Nanobody variants against Clostridium flavodoxin

A histidine at the start of a helix, followed directly by a proline, marks the middle of this site on Clostridium flavodoxin, a small electron carrier. Around it lie a polar loop, the glutamates of its own helix and the face of a neighbouring helix. All structures and outcomes here were computed, so statements about binding describe the quality of a predicted interface and rest on no experiment.

Target sequence: MKKVSIIYWSLGGNIEVLANVIADSAKEHGAEVILKHVADADVEDVRNADAVAFGSPAKDSTKIEQREMHPFIENLSELKFENKECILFATYGWIENTFMDIWKKEMKSYGFNIIGDLAVKESPTKAQIEHAKELGKMLAQ

Starting nanobody: QLQLVESGGGLVQAGGSMRLSCAASRNIIGSVMGWHRQAPGKQRELVAKISSRYINYADSVKGRFTISRDNTKNTVYLQMNSLKVEDTAVYYCAAYEQGIFERYWGQGTQVTVSS

Predicted starting complex, target first:
């Protein structure tokens, strides 16, 4: 059974919606899923997973959430991941969506294999919910 | 642009103590900050890192060095105790803006430990 960890930051909102959609889809496709707010996660949740998902709202056009998610992600920089499958999901407001490319480059530099991503302006559309389900399926496979 | 200015370095006898400071030009609340060092002929290496949730030390300094910060002064400190000759290096303050290529560095402060 493939182990999937989904770790996100949310202040009650659309990141949590996306996280649950991805988690439910991964479970439906046979994965053992750990779904945690980043405040409750630790490095072992990433290290022990076969595939991971990270979710964050954008802080601005270049950055993810900075108080909890960024420190967690930066703490992974000293580990050597060997092509671990990873997806990234995010929400952003009235800003440019350049932060996802920056975040993908960061995760690749830590040894993750980015197999998909989803950045949603404010609330997810119906098509974006379907995309999130596809990401969950990809994590489980 | 973030600017970092180190201070507090100098000459110290082995077994002594020294405190380094790093003043940041803007608010560091929520930032990941750290200290690196570069000894002559060696690559720059991590000494200590601090964020709101994590403090990490290199194995060679654990129990001897303490990283701390004062967010009201936008300053990061490195308290160095039980200093050894091998701690001799230029010490650099760093800010870890998102991505491994988004590090800001100070100009460095020399620490020399004499036997």
């Amino acid at each position: 059974m493939k182990k999937v960890s989904i770790i996100y930051w949310s202040l009650g909102g659309n990141i949590e919606v996306l996280a649950n959609v991805i988690a439910d889809s991964a479970k439906e496709h046979g994965a053992e899923v750990i779904l945690k707010h980043v405040a409750d996660a630790d490095v072992e949740d990433v290290r022990n997973a076969d595939a991971v998902a990270f979710g964050s709202p954008a802080k601005d056009s270049t950055k993810i959430e900075q108080r909890e998610m960024h420190p967690f992600i930066e703490n992974l920089s000293e580990l050597k991941f060997e092509n671990k499958e990873c997806i990234l999901f995010a929400t952003y407001g009235w800003i440019e969506n350049t932060f996802m490319d920056i975040w993908k480059k960061e995760m690749k530099s830590y040894g993750f294999n980015i197999i998909g991503d989803l950045a949603v302006k404010e609330s997810p559309t119906k098509a974006q919910i379907e995309h999130a389900k596809e990401l969950g399926k990809m994590l489980a496979q | 642009q973030l600017q970092l200015v180190e201070s507090g370095g100098g000459l110290v006898q082995a077994g002594g103590s020294m405190r380094l400071s790093c003043a940041a030009s803007r608010n560091i609340i929520g930032s990941v900050m750290g200290w690196h060092r570069q000894a002559p002929g060696k690559q720059r290496e991590l000494v200590a890192k601090i964020s709101s949730r994590y403090i990490n030390y290199a194995d060679s300094v654990k129990g001897r060095f303490t990283i701390s910060r004062d967010n009201t002064k936008n300053t990061v400190y490195l308290q160095m105790n039980s200093l050894k000759v091998e701690d001799t290096a230029v010490y650099y303050c760093a800010a870890y803006e998102q991505g491994i290529f988004e590090r800001y560095w100070g100009q460095g402060t020399q620490v020399t430990v004499s036997s």

Residues are numbered sequentially along each chain, without an antibody numbering scheme. Every edit was to the nanobody, and each mutant was made from, and compared with, the best design so far.

Q98Y and R103Y were made together in CDR3, and computed binding went down. Binder Q98 had rested against target K63, I64 and H70, hydrogen bonding to Q66 and the I64 backbone, while binder R103 had no steady partner. The mutant could not be placed reliably on the target, and this pairing alone could not show which edit was responsible.

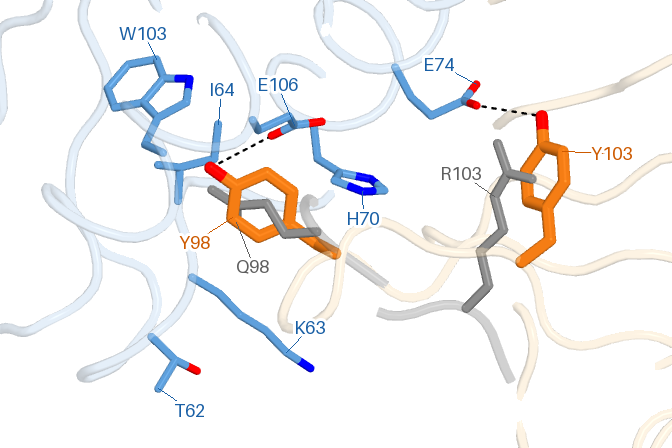
Q98Y and R103Y near target K63, I64, H70 and E74, with old side chains in gray, new ones in orange and target residues in blue. Each close-up shows one of several predicted models, with close polar atoms joined by dashes; the text goes by what most predictions agree on, which may be fewer bonds.

Y54F, in CDR2, left computed binding about the same and was not kept. Phenylalanine covered target P71, F72 and N75 as tyrosine had, suggesting that the ring mattered more than the hydroxyl. Nearby, binder S51 and S52 lost their contacts with target P71 and R67.

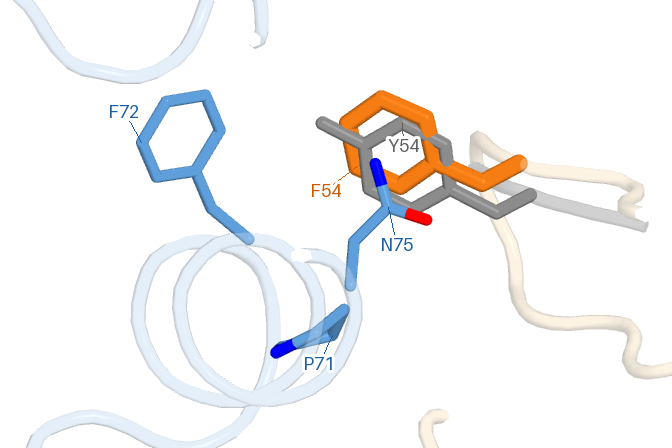
Y54F beside target P71, F72 and N75.

With G30Y in CDR1, the modelled interface improved. Glycine had only grazed target Q66, whereas tyrosine lay against target R67. An aromatic ring can cover much of an arginine side chain, and that added surface probably outweighed the contacts that binder S51 and S52 lost with target P71 and R67. G30Y was carried forward.

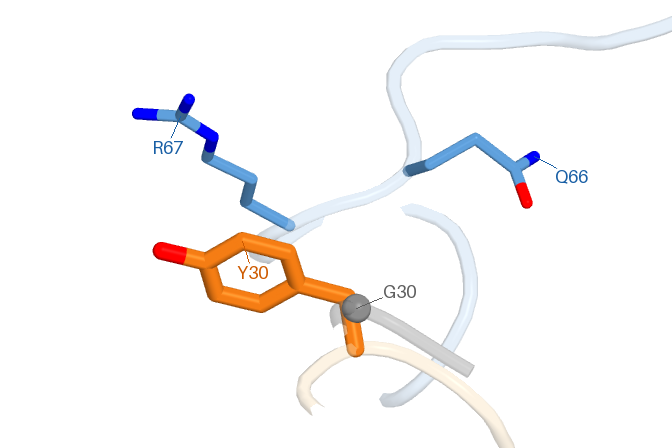
G30Y beside target Q66 and R67.

The combination of S51I in CDR2 and Q98R was predicted to diminish binding greatly. Binder S51 had only brushed target P71, but Q98 had been hydrogen bonded to the target's I64 backbone, Q66 and now E106. No dependable binding geometry emerged for the mutant. Arginine may have been too long for that spot, or repelled by target K63, although its effect was not separated from that of S51I.

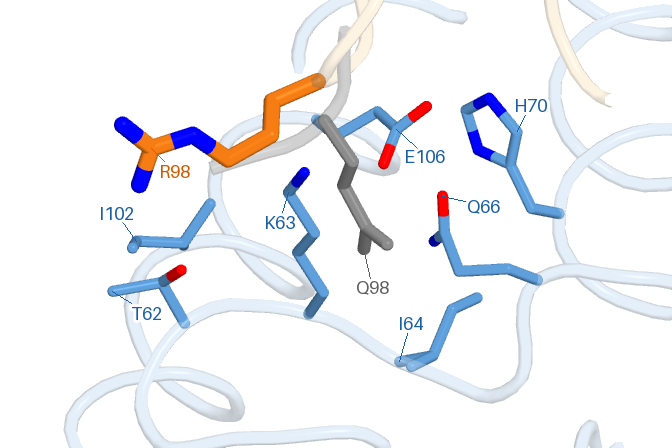
Q98R among target K63, I64, Q66, H70 and E106.

N56K, in CDR2, was expected to hurt. Asparagine had made only glancing contact with target N75, and lysine formed hydrogen bonds to both its side chain and its backbone. Binder Y54 lost its hold on target P71, however, while binder V32 reached that proline and R53 settled against target P71 and F72. The rearrangement may have cost more than the new bonds supplied, but the contacts gave no clear explanation.

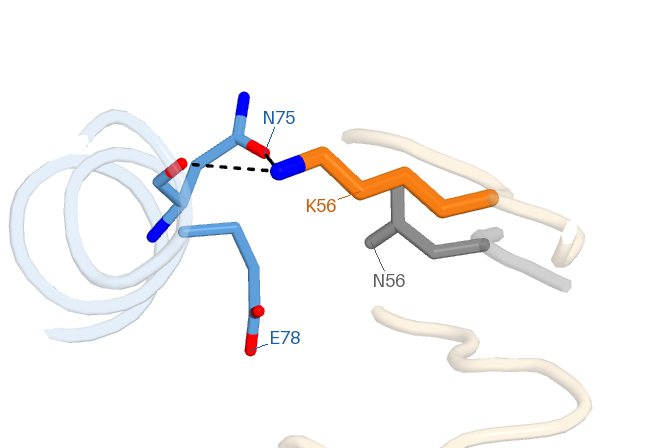
N56K beside target N75 and E78.

When Q98I was made alone, the modelled interface deteriorated. Isoleucine fitted against target T62, K63 and I102, and elsewhere binder V32 and F101 gained contact with target P71 and S109, respectively. Gone were the glutamine's hydrogen bonds to target I64, Q66 and E106. Nonpolar contact apparently could not replace an amide that both donates and accepts such bonds.

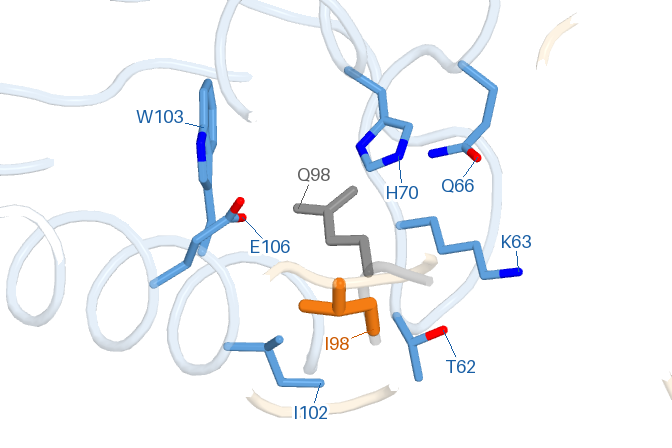
Q98I among target T62, K63, Q66, I102 and E106.

Y96F and F101L, both in CDR3, were together predicted to boost binding. Binder Y96 had touched target E74 and made a backbone hydrogen bond to H70, while F96 lay against both residues. Binder F101 had met only target K105, whereas L101 reached I102, K105 and E106, perhaps because a branched side chain fitted that helix more closely.

Elsewhere, binder Y30 gained contact with target Q66 and binder S52 recovered its bond to the target's R67 backbone, while the salt bridge from binder E97 to target K63 disappeared. Neither edit could be credited separately, and both joined G30Y in the best design so far.

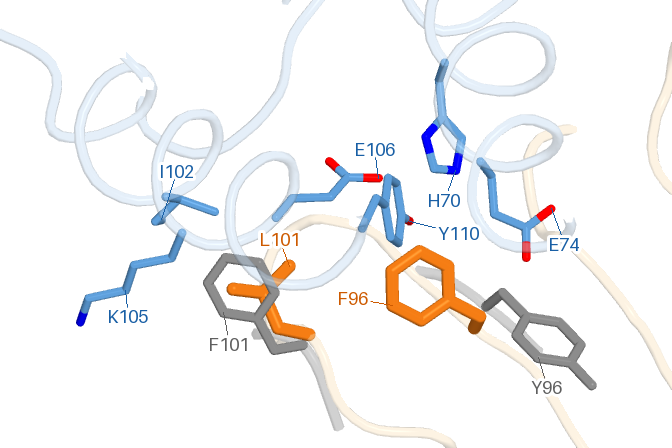
Y96F and F101L with target H70, E74, I102, K105 and E106.

Y30F made no appreciable difference to the modelled interface. Either ring rested against target Q66 and R67, so the hydroxyl seemed to contribute little. Tyrosine stayed.

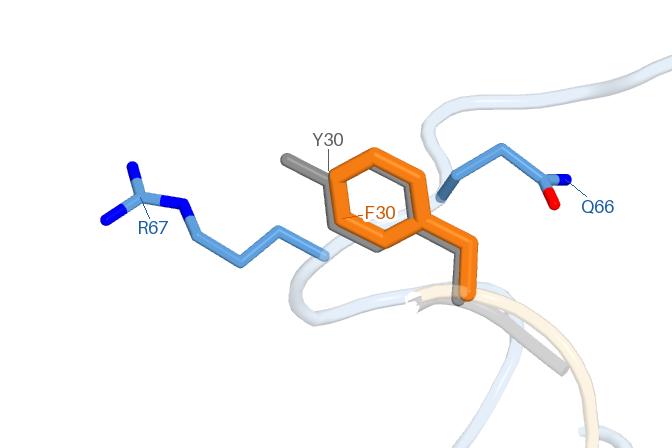
Y30F beside target Q66 and R67.

For a mutant carrying K49N in CDR2 along with Q98L, computed binding went down sharply. Binder K49 had formed salt bridges with target E74 and E78 and a hydrogen bond to S77. Asparagine is shorter and uncharged, and leucine cannot reproduce the side-chain hydrogen bonds of Q98. The mutant's position on the target was uncertain, and either edit could have been the cause.

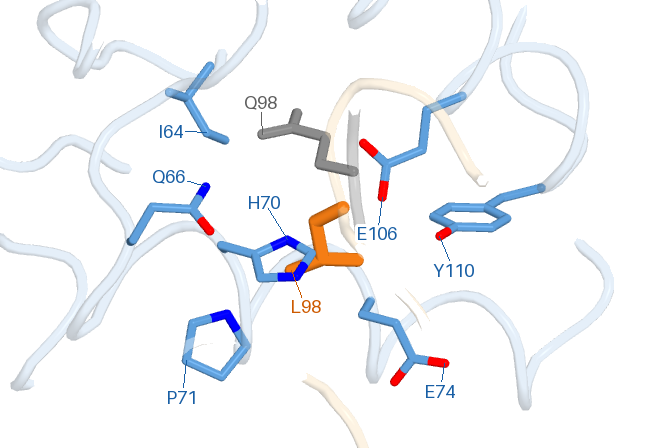
Q98L, overlaid on the earlier design's pose, near target I64, Q66, H70 and E106.

Pairing S52G in CDR2 with Q98Y was expected to hurt badly. Binder S52 had hydrogen bonded to the backbone of target R67. Glycine removed its hydroxyl and may have loosened the loop, while tyrosine put a bulky ring in place of the Q98 amide. The predicted complex was too uncertain to read new contacts from, and the share due to S52G remained unknown.

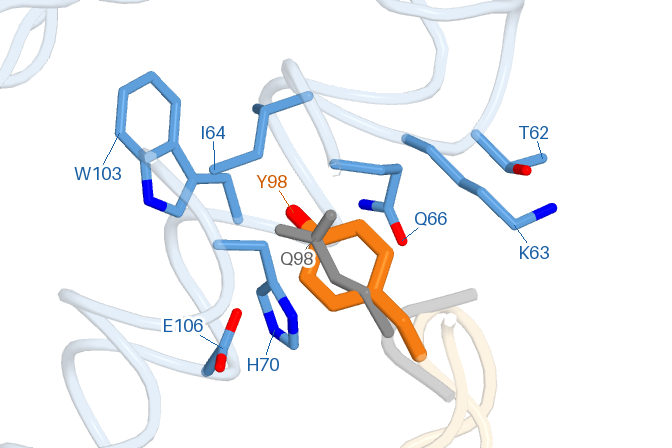
Q98Y among target K63, I64, Q66, H70 and E106.

After L101E, the modelled interface deteriorated severely. Leucine had nestled against target I102, K105 and E106, and with glutamate the nanobody had no well-defined placement. Although target K105 offered a positive charge, putting a carboxylate beside nonpolar I102 and acidic E106 was probably too costly.

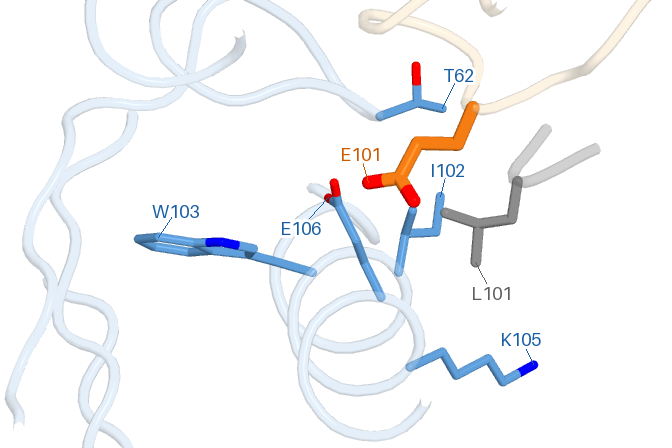
L101E, overlaid on the earlier design's pose, near target I102, K105 and E106.

K49R was predicted to diminish binding by a wide margin. Arginine kept the salt bridges to target E74 and E78 but lacked the lysine's hydrogen bond to target S77. Its broad, flat tip may have fitted less well than a compact ammonium group, though the small change in contacts did not fully explain so large an effect.

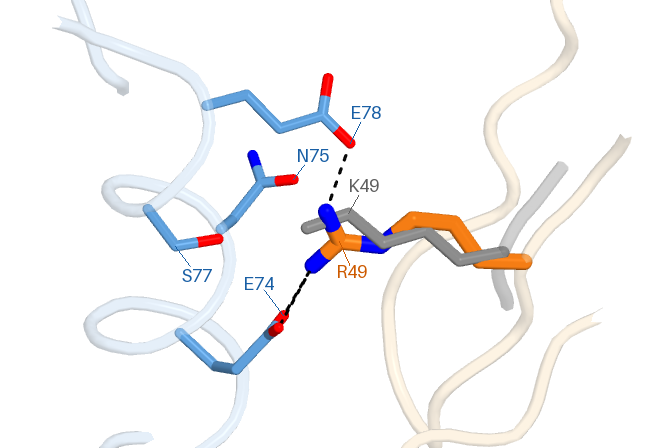
K49R beside target E74, S77 and E78.

Q98I was tried again, now alongside F96 and L101, and computed binding went down steeply. The glutamine had again been bonded to target I64, Q66 and E106, but this time the isoleucine mutant found no convincing arrangement on the target. The heavier penalty suggested that the cost of an edit depended on the rest of CDR3.

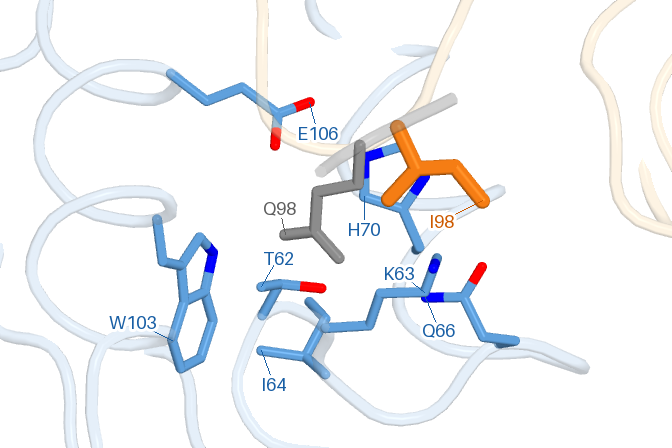
Q98I among target K63, I64, Q66, H70 and E106.

On its own, K49N was expected to hurt severely. Without the lysine that had linked target E74, S77 and E78, the nanobody could not be positioned with any certainty. Taken with K49R, this implied that the position needed the shape of lysine and probably its charge as well.

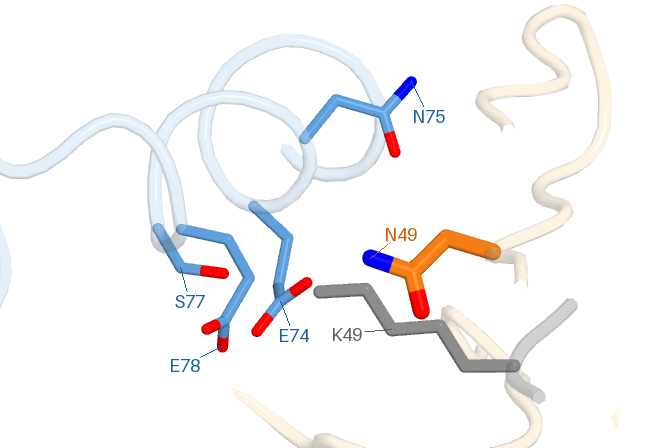
K49N beside target E74, N75, S77 and E78.

R103Y was made alone, and computed binding went up. Neither arginine nor tyrosine held a lasting contact with the target, so the contacts did not explain the gain; an influence on the shape of CDR3 was one possibility. The edit was carried forward. Its result also pointed to Q98Y as the likelier liability in their earlier pairing, although the surrounding design had since changed.

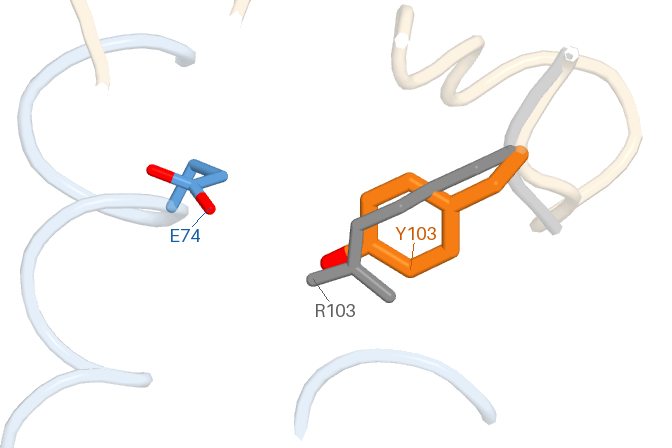
R103Y shown with target E74.

With F96L, the modelled interface deteriorated. Phenylalanine had spanned target H70 and E74, whereas leucine touched only E74. The smaller side chain apparently lacked the reach or the flat face needed to engage the histidine.

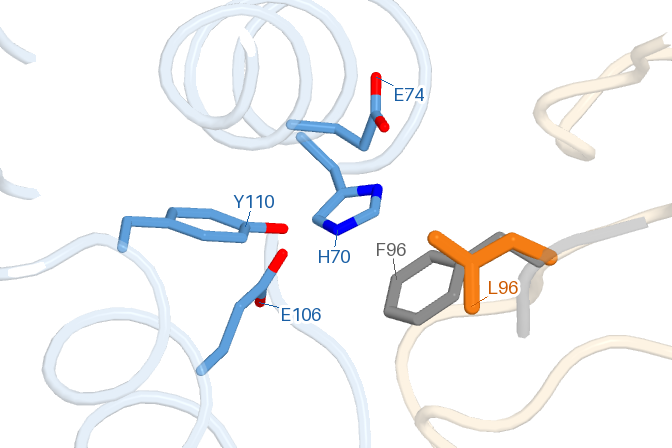
F96L near target H70, E74, E106 and Y110.

L101Y was predicted to diminish binding drastically. Leucine's fit against target I102, K105 and E106 gave way to a complex with no trustworthy geometry. Tyrosine may have been too large and polar here, a reading consistent with glutamate's poor showing and with the narrower contact that phenylalanine had made.

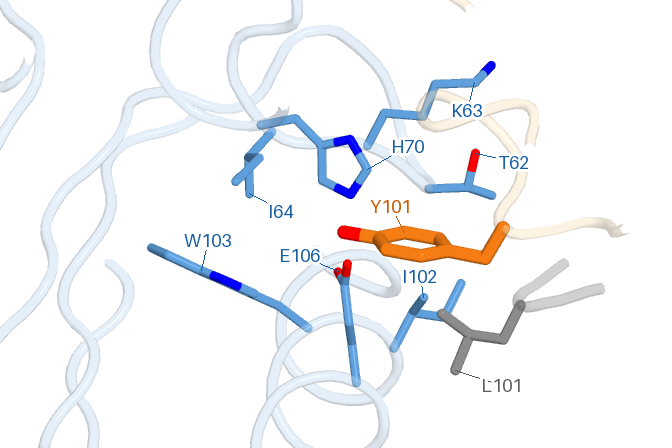
L101Y, overlaid on the earlier design's pose, near target T62, I102, W103 and E106.

R53Q in CDR2 was combined with F96H, and computed binding went down a long way. Binder R53 had hydrogen bonded to the backbone of target V38, A41 and E68; glutamine retained only its contact with target P71. Binder H96 made no steady contact where phenylalanine had covered target H70 and E74. Binder L101 also slipped from target I102 and E106, while binder Q98 gained a backbone hydrogen bond to target K63. Both edited positions lost interactions, so neither could be blamed alone.

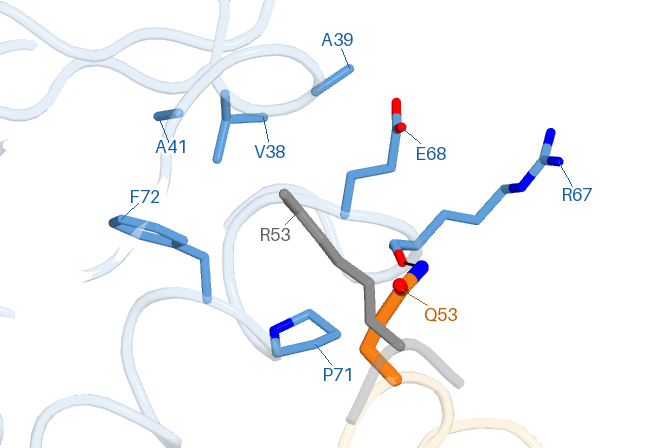
R53Q near target V38, A41, E68 and P71.

The best design overall carried G30Y, Y96F, F101L and R103Y. Its interface was predicted with confidence and was far better than that of the starting nanobody.

Final nanobody: QLQLVESGGGLVQAGGSMRLSCAASRNIIYSVMGWHRQAPGKQRELVAKISSRYINYADSVKGRFTISRDNTKNTVYLQMNSLKVEDTAVYYCAAFEQGILEYYWGQGTQVTVSS

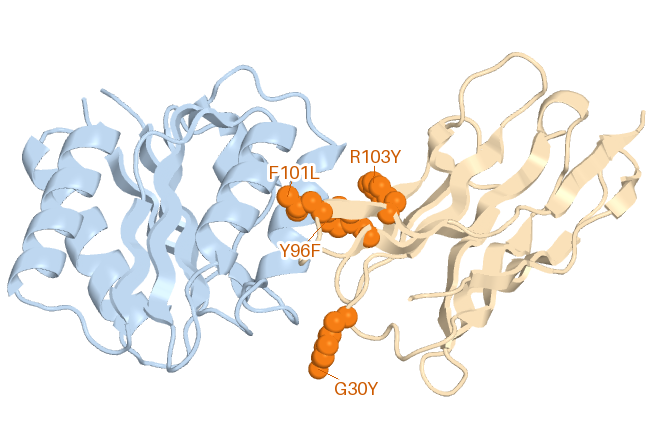
The whole final complex, with the target in pale blue, the binder in pale orange and side chains that differ from the start as orange spheres.

Against this flavodoxin, the predictions favored closely fitted polar anchors. Binder position 98 called for glutamine, bonded to the target's I64 backbone, Q66 and E106, and every mutant that replaced it fared worse. Binder position 49 called for lysine among target E74, S77 and E78. Binder S52 and R53 added hydrogen bonds to the target backbone, though neither was edited alone.

Around those anchors, the predictions favored aromatic rings at binder position 30 against target Q66 and R67, at 54 against target P71, F72 and N75, and at 96 against target H70 and E74. Tyrosine and phenylalanine served about equally at 30 and 54, while the best design had phenylalanine at 96 together with leucine at 101, against target I102, K105 and E106. Tyrosine was preferred to arginine at binder position 103 despite having no steady contact. The edits to avoid were nonpolar or bulky replacements at 98, asparagine or even arginine at 49, glutamate or tyrosine at 101, smaller side chains at 96 and lysine at 56.